Scientist: The target is a HicB-like antitoxin domain-containing protein from the Terrabacteria group: MEEADRKPLNYYLGLEYPFVVVAHPDGDYVISFPDLPGCMTQVESLAEVGPMAEEARNLWIETAYDHGIAIPPPSYPEEYSGKFNLRLPRSLHRSLAESAERNGVSLNQYVVMLLSRGDVQARMEHQMDRLEDKIDAIHERFPYHVTGVPTSS

The starting design is an 85-residue minibinder: MRKVKSDLSKFLGEPYDLDDDPNTVTVLASNKKDVIELAKERAKEKFDEEKYERALRKIDKFEKLLKKVKDKDNQVFLIKIRLRN

Predicted complex (target, then binder):
């Protein structure tokens, strides 16, 4: 009948689901979600892993929600551990290790930096989209804008 | 919302490409066989021969991952592939 115990969609979209990344020798990064069975994606650059994982899990969640399919909770420890599994081909492992040494950091620190950069980029792109929407709304109310010249009413 | 039609059998059995980016294929299905077949079909339609070959290798990797996932009623299977130019 009714989904009386189901939370709003935004509740599920706000949950943090762990994901597994497998880096392949051909440069492919394959992403899967242990807690969202059948949710899989891939990118061809490490920087895109975060944004693409987010896009895929959101679509999976939205689809499940819209069709009344149960959305499992994420399987995290009581608090976020900061650890997850990452399997790398030997050549990529070597490349990242060499890059980390060049930058004066540990391999782990270097990988964290790359993942953080990708996540920030995704958030900035989202913020830019929101700003673009707000600017469009302002332009509809103030006909002159692009030249930076203030306009009359 | 392209899922506006809430006919579950139609969603689960139809070949949908849910992404208008020419370098991305996004497909949904209710079972492993259908999502794999749909991904291959959409990749063949959307990508040239070179990109299609790359997509097939990615789909093969997804198929291996799917061996560990049990088929159940009322499941969502999603495959999303993005290729670089």
């Amino acid at each position: 009948m009714e989904e009386a115990d189901r939370k709003p969609l935004n509740y599920y979209l706000g949950l943090e689901y762990p994901f597994v990344v497998v880096a392949h020798p051909d440069g492919d990064y394959v992403i899967s979600f242990p807690d969202l069975p059948g949710c899989m994606t891939q990118v061809e650059s490490l920087a895109e892993v975060g944004p693409m994982a987010e896009e895929a899990r959101n679509l999976w969640i939205e689809t499940a929600y819209d069709h009344g399919i149960a959305i499992p909770p994420p399987s995290y420890p009581e608090e976020y551990s900061g650890k997850f599994n990452l399997r790398l081909p030997r050549s990529l492992h070597r490349s990242l290790a060499e890059s980390a040494e060049r930058n004066g950091v540990s391999l782990n620190q270097y990988v964290v930096m790359l993942l953080s950069r990708g996540d920030v980029q995704a958030r900035m792109e989202h913020q830019m989209d929101r700003l673009e929407d707000k600017i469009d709304a302002i332009h509809e109310r103030f006909p002159y804008h692009v030249t930076g010249v203030p306009t009359s009413s | 919302m392209r899922k506006v039609k809430s006919d579950l059998s139609k969603f689960l059995g139809e070949p949908y490409d849910l992404d208008d980016d020419p370098n991305t294929v996004t497909v949904l299905a209710s079972n492993k066989k259908d999502v794999i077949e749909l991904a291959k079909e959409r990749a063949k339609e959307k990508f040239d021969e070179e990109k299609y070959e790359r997509a097939l290798r990615k789909i093969d990797k997804f198929e291996k991952l799917l061996k560990k996932v049990k088929d159940k009623d009322n499941q969502v299977f999603l495959i999303k592939i993005r290729l670089r130019n």

How does it sit?

Colleague: The structures and binding effects we discuss are all computed predictions, never measurements. The binder's strand 2 pairs with the target's backbone along G38, M40 and Q42. Its helix 4 lays F62, L65 and L66 against the target's M40, while R54, K58 and K61 face an acidic patch formed by the target's D26, D28 and E44. The binder's L8, F11 and L28 rest on a target helix around T63 and H67.

Scientist: What does K58R do, in the binder's helix 4?

Colleague: It is predicted to boost binding and becomes the running best. Lysine already forms salt bridges with the target's D28 and E44. Arginine keeps both, stays against Q42 and adds a bridge to D26. Its broad, charged tip probably spans the acidic patch better.

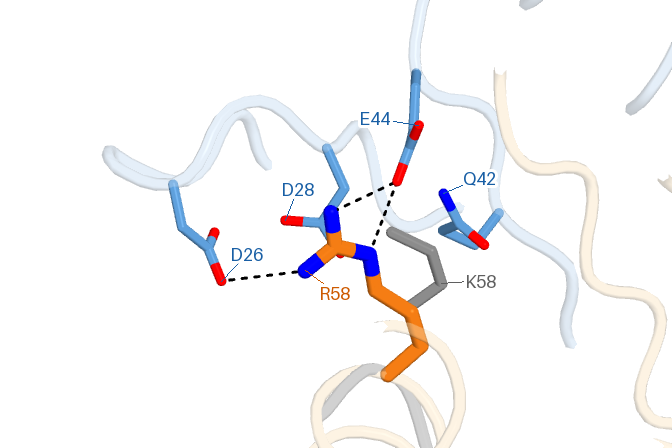
K58R beside the target's D26, D28, Q42 and E44, with the old side chain gray, the new one orange and target residues blue. Here and below, any dashes link polar atoms that lie close in one sampled model; only those that persist from model to model count as bonds in the text.

Scientist: And D7N, in a binder loop?

Colleague: Predicted affinity holds about level, so the swap is not kept. The pose shifts, but neither aspartate nor asparagine makes steady contact with the target.

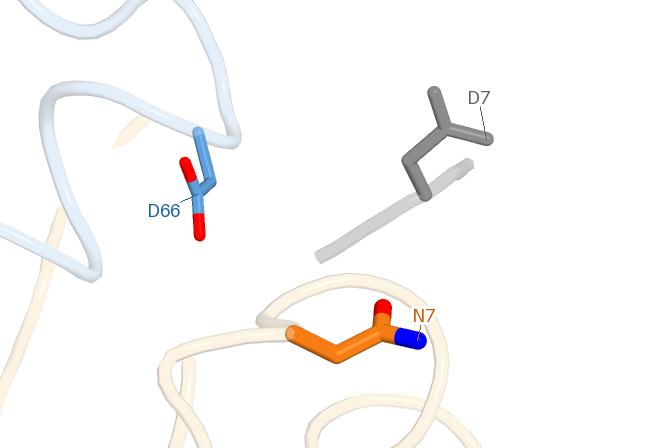
D7N and the target's D66, with the old binder overlaid on the new pose.

Scientist: How does L65F fare, back in helix 4?

Colleague: This mutant comes out behind in the prediction. Leucine rests on the target's M40, and phenylalanine touches both M40 and S32. The added contact doesn't explain the loss, though a rigid ring may fit less comfortably here.

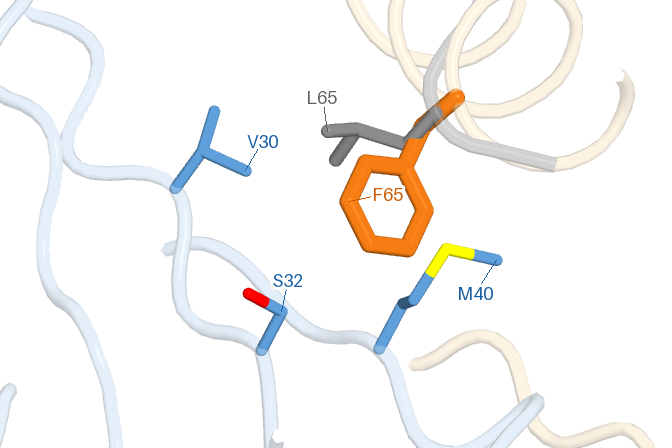
L65F with the target's V30, S32 and M40.

Scientist: What about R84Y, in the binder's tail?

Colleague: It is inferior by the score. Tyrosine keeps the hydrogen bond to the backbone of the target's E44 and adds packing and a hydrogen bond with E48. However, arginine's salt bridge to E44 goes, as does the touch of the binder's N74 on the target's I69. Charge seems worth more here than the new contacts.

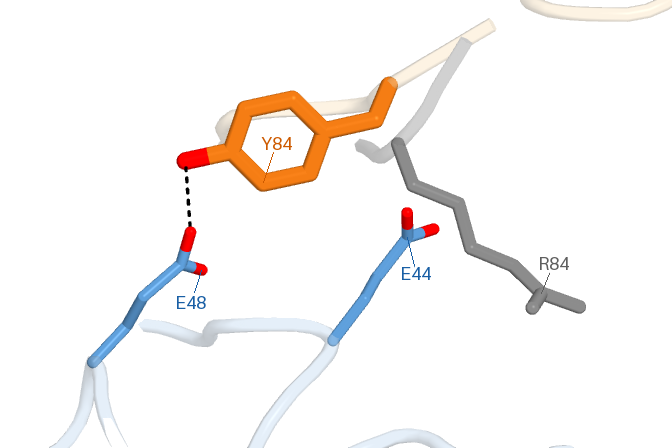
R84Y with the target's E44 and E48.

Scientist: What happens with I79M, in strand 2?

Colleague: The prediction is essentially unchanged. Isoleucine only grazes the target's M40, whereas the longer methionine settles against it. That closer fit brings no clear benefit, and the running best still carries only K58R.

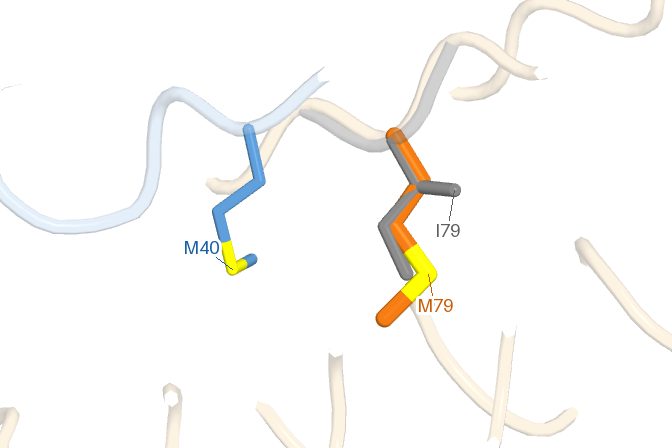
I79M with the target's M40.

Scientist: And K61L, in helix 4?

Colleague: Predicted affinity falls. Leucine still leans on the target's H24, but it cannot make lysine's salt bridges to D26 and D28. Leaving those acids without this partner is the likely cost.

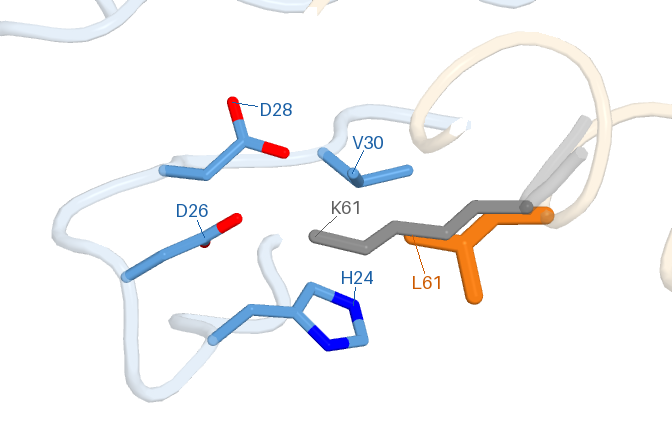
K61L with the target's H24, D26, D28 and V30.

Scientist: How about Q75N, in the loop before strand 2?

Colleague: It ties with the running best by the score. Glutamine hardly reaches the target's I69, while asparagine packs against it. Meanwhile the binder's N74 leaves I69 and hydrogen-bonds to the backbone of the target's P37, so the loop seems to trade one arrangement for another.

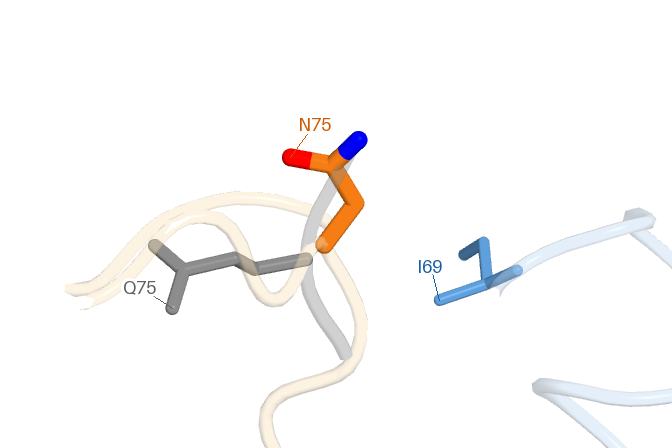
Q75N with the target's I69.

Scientist: What does the loop swap D7Q give?

Colleague: Predicted binding stays much the same. Aspartate has no steady partner, and glutamine merely brushes the target's H67. Together with D7N, this suggests that the negative charge here matters little.

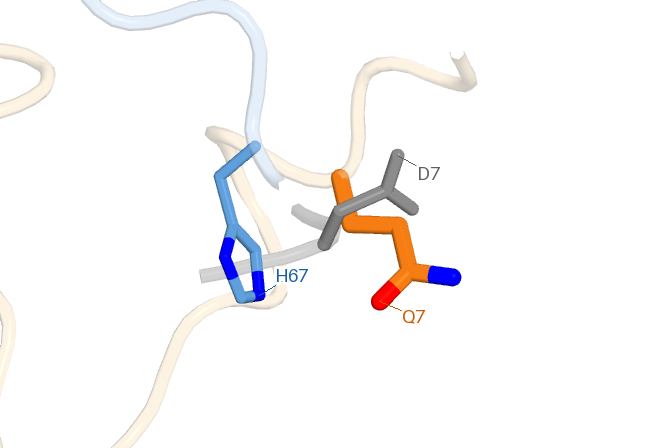
D7Q with the target's H67.

Scientist: And L83M, just past strand 2?

Colleague: That swap is predicted to diminish binding. Leucine packs against the target's E44, while methionine only skims Q42 and E44. The branched side chain may sit more snugly than the flexible one.

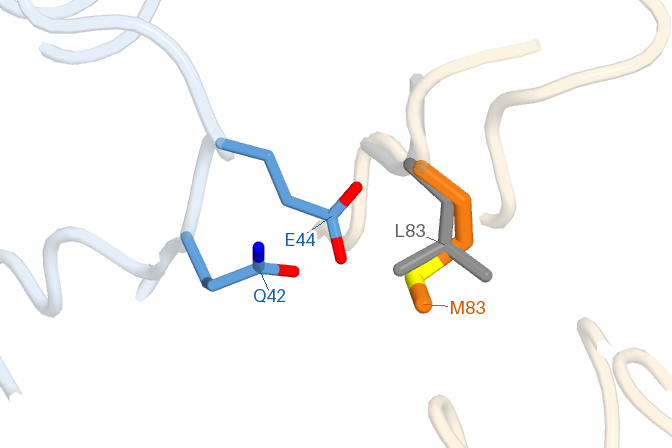
L83M with the target's Q42 and E44, the old binder overlaid on the new pose.

Scientist: What about K61R, in helix 4?

Colleague: It comes out ahead in the prediction, making K58R/K61R the running best. Arginine preserves lysine's salt bridges to the target's D26 and D28 and its contact with H24, and also reaches V30. Elsewhere, the binder's I79 now packs on the target's M40. Keeping the charge while covering more surface plausibly explains the gain.

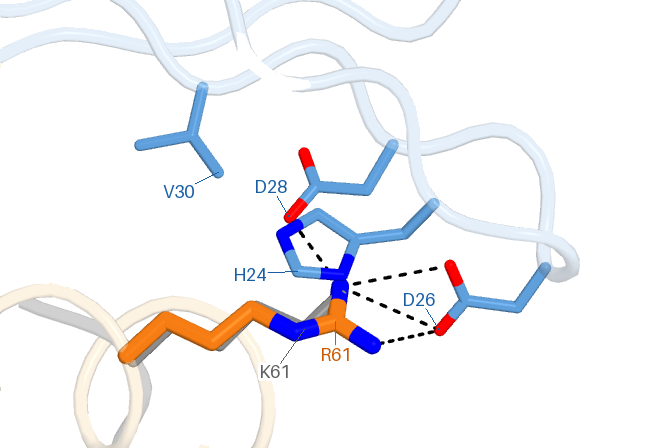
K61R with the target's H24, D26, D28 and V30.

Scientist: Then R61M, at the same spot?

Colleague: Predicted affinity falls relative to the new running best. Methionine is long but uncharged. It retains the target's H24 and gives up both V30 and the salt bridges to D26 and D28, so length alone appears insufficient.

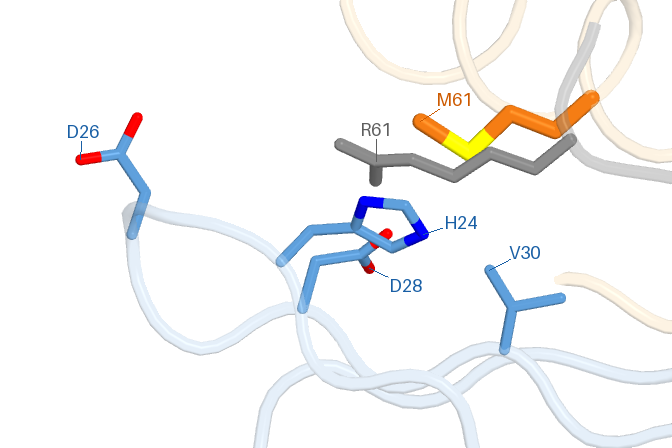
R61M with the target's H24, D26, D28 and V30.

Scientist: How does R54N do, earlier in that helix?

Colleague: The mutant is inferior by the score. Arginine pairs with the target's E44, whereas the short, neutral asparagine finds no lasting contact. The binder's I79 also slips off the target's M40, but the missing salt bridge is the more direct explanation.

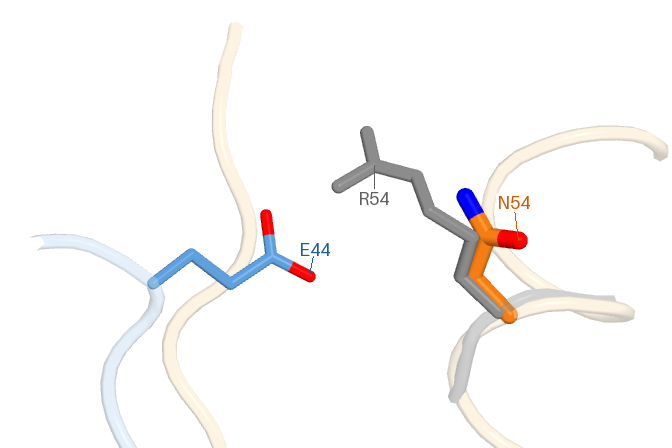
R54N with the target's E44.

Scientist: And F62L, also in helix 4?

Colleague: It comes out about even in the prediction. Phenylalanine covers the target's V30, M40, T41 and Q42, while leucine keeps only V30 and M40. The binder's L8 and I79 lose contacts too, and its R58 gains a hydrogen bond to the backbone of the target's D26. The ring appears dispensable, but F62 stays.

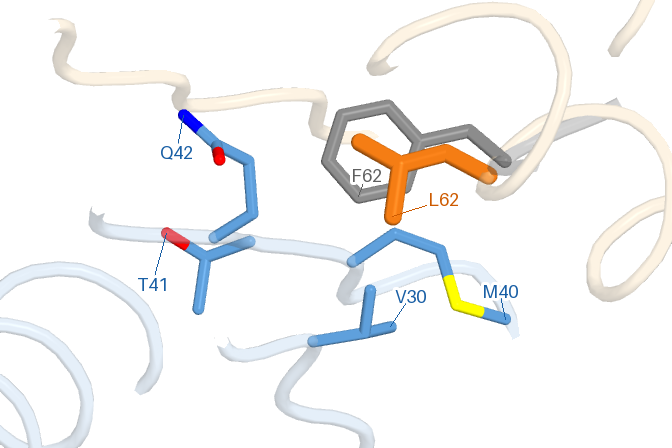
F62L with the target's V30, M40, T41 and Q42, the old binder overlaid on the new pose.

Scientist: What does R61H do?

Colleague: It is predicted to diminish binding. Histidine is shorter than arginine and mostly uncharged at neutral pH. It touches the target's H24 but loses V30 and the bridges to D26 and D28, which probably accounts for the drop. The binder's F11 also leaves the target's H67.

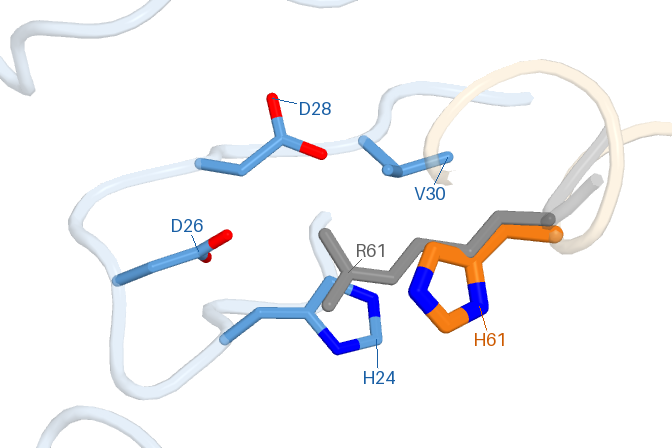
R61H with the target's H24, D26, D28 and V30.

Scientist: And R61Q?

Colleague: This one comes out behind in the prediction. Glutamine can donate hydrogen bonds, yet of arginine's target contacts it holds only H24. Every neutral replacement here loses the bridges to D26 and D28 and fares worse, which points to a need for positive charge.

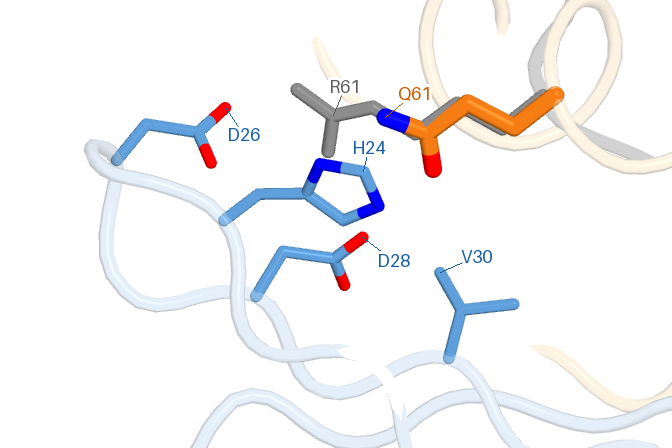
R61Q with the target's H24, D26, D28 and V30.

Scientist: How about F62M?

Colleague: By the score, it is on a par with the running best. Methionine keeps the target's M40, T41 and Q42 but lets go of V30, and the binder's I79 loses its contact with M40. As with leucine, a sizeable hydrophobic side chain on M40 seems to be enough.

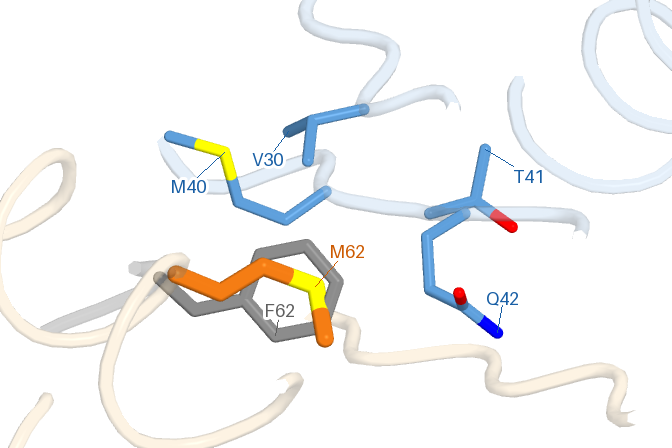
F62M with the target's V30, M40, T41 and Q42.

Scientist: What happens with F11W, in the binder's helix 2?

Colleague: Predicted affinity barely moves. In the running best, phenylalanine rests on the target's H67, and the larger tryptophan extends to T63 as well. There is apparently room for the extra bulk but little reward for it.

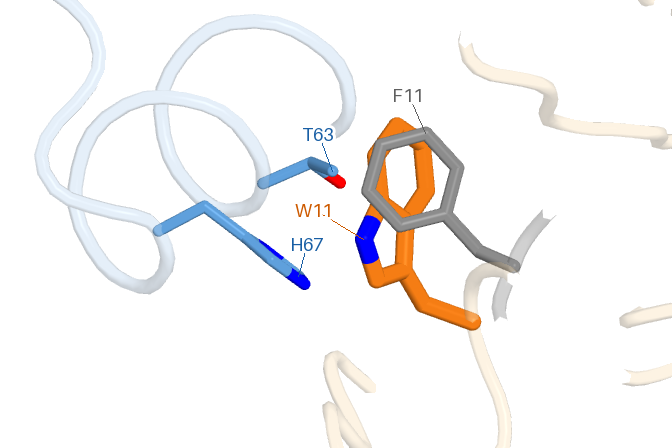
F11W with the target's T63 and H67, the old binder overlaid on the new pose.

Scientist: And V4N, in helix 1?

Colleague: No real change in binding is predicted. Neither valine nor asparagine engages the target steadily, which may be why turning this position polar matters so little.

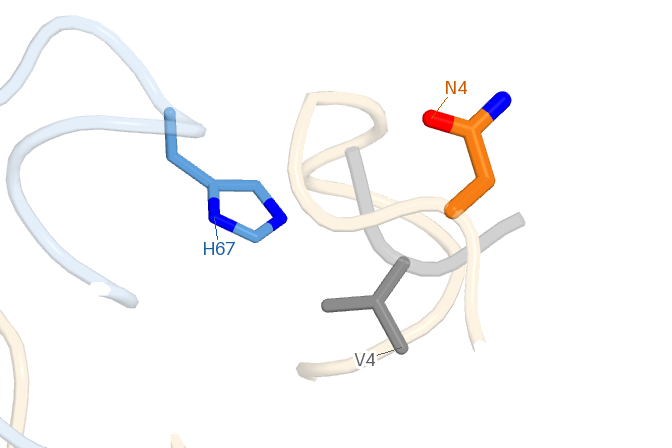
V4N with the target's H67.

Scientist: What about V4I?

Colleague: It also comes out level in the prediction. Isoleucine, like valine, has no steady hold on the target. Elsewhere the binder's D19 comes near the target's E55, a meeting of like charges with no evident penalty.

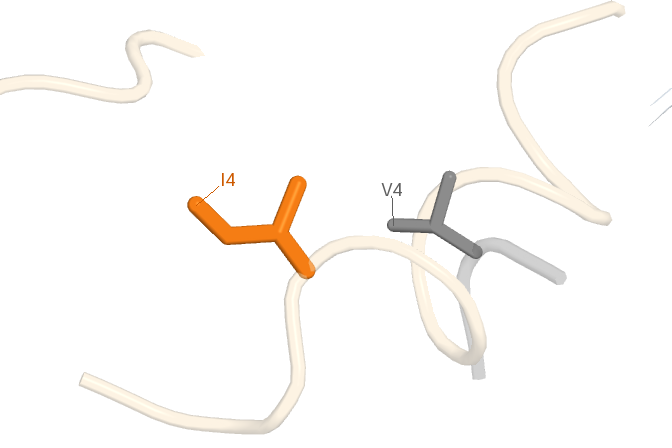
V4I, with the old binder overlaid on the new pose and no target residue close enough to draw.

Scientist: Which design is best overall?

Colleague: K58R/K61R, which is superior to the start by the score and has a confidently predicted interface: MRKVKSDLSKFLGEPYDLDDDPNTVTVLASNKKDVIELAKERAKEKFDEEKYERALRRIDRFEKLLKKVKDKDNQVFLIKIRLRN

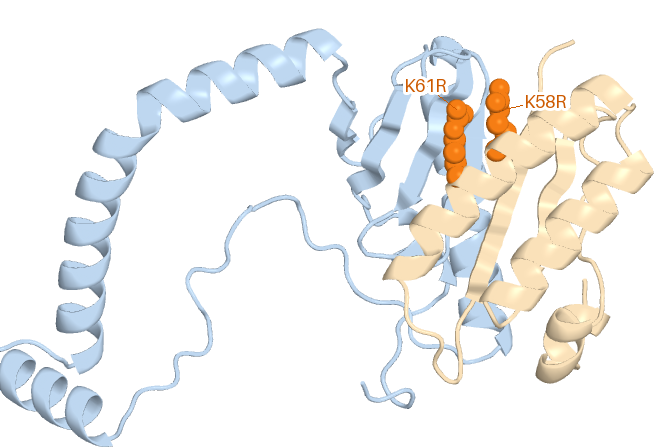
The final complex, with the target pale blue, the binder pale orange and the K58R and K61R side chains as orange spheres.

Scientist: So what does this target want from a binder?

Colleague: The predictions favor long, positively charged side chains facing the target's D26, D28 and E44. Arginine is preferred over lysine at binder positions 58 and 61, and it is worth keeping at 54 and 84.

Beside those charges, they favor hydrophobic cover for the target's M40, with phenylalanine, leucine or methionine at binder position 62 and leucine at 65. Leucine is also preferred at 83, against the target's E44. The binder's strand 2 anchors the pose through backbone bonds, with V76 and L78 against the target's W60, and K80 and R82 paired with the target's E55, though no swap tests those residues.

The predictions argue against neutral residues at binder positions 54, 61 and 84, phenylalanine at 65 and methionine at 83. The swaps at 4, 7, 11, 75 and 79 make little difference, so an extra contact alone is no reason to expect a better design.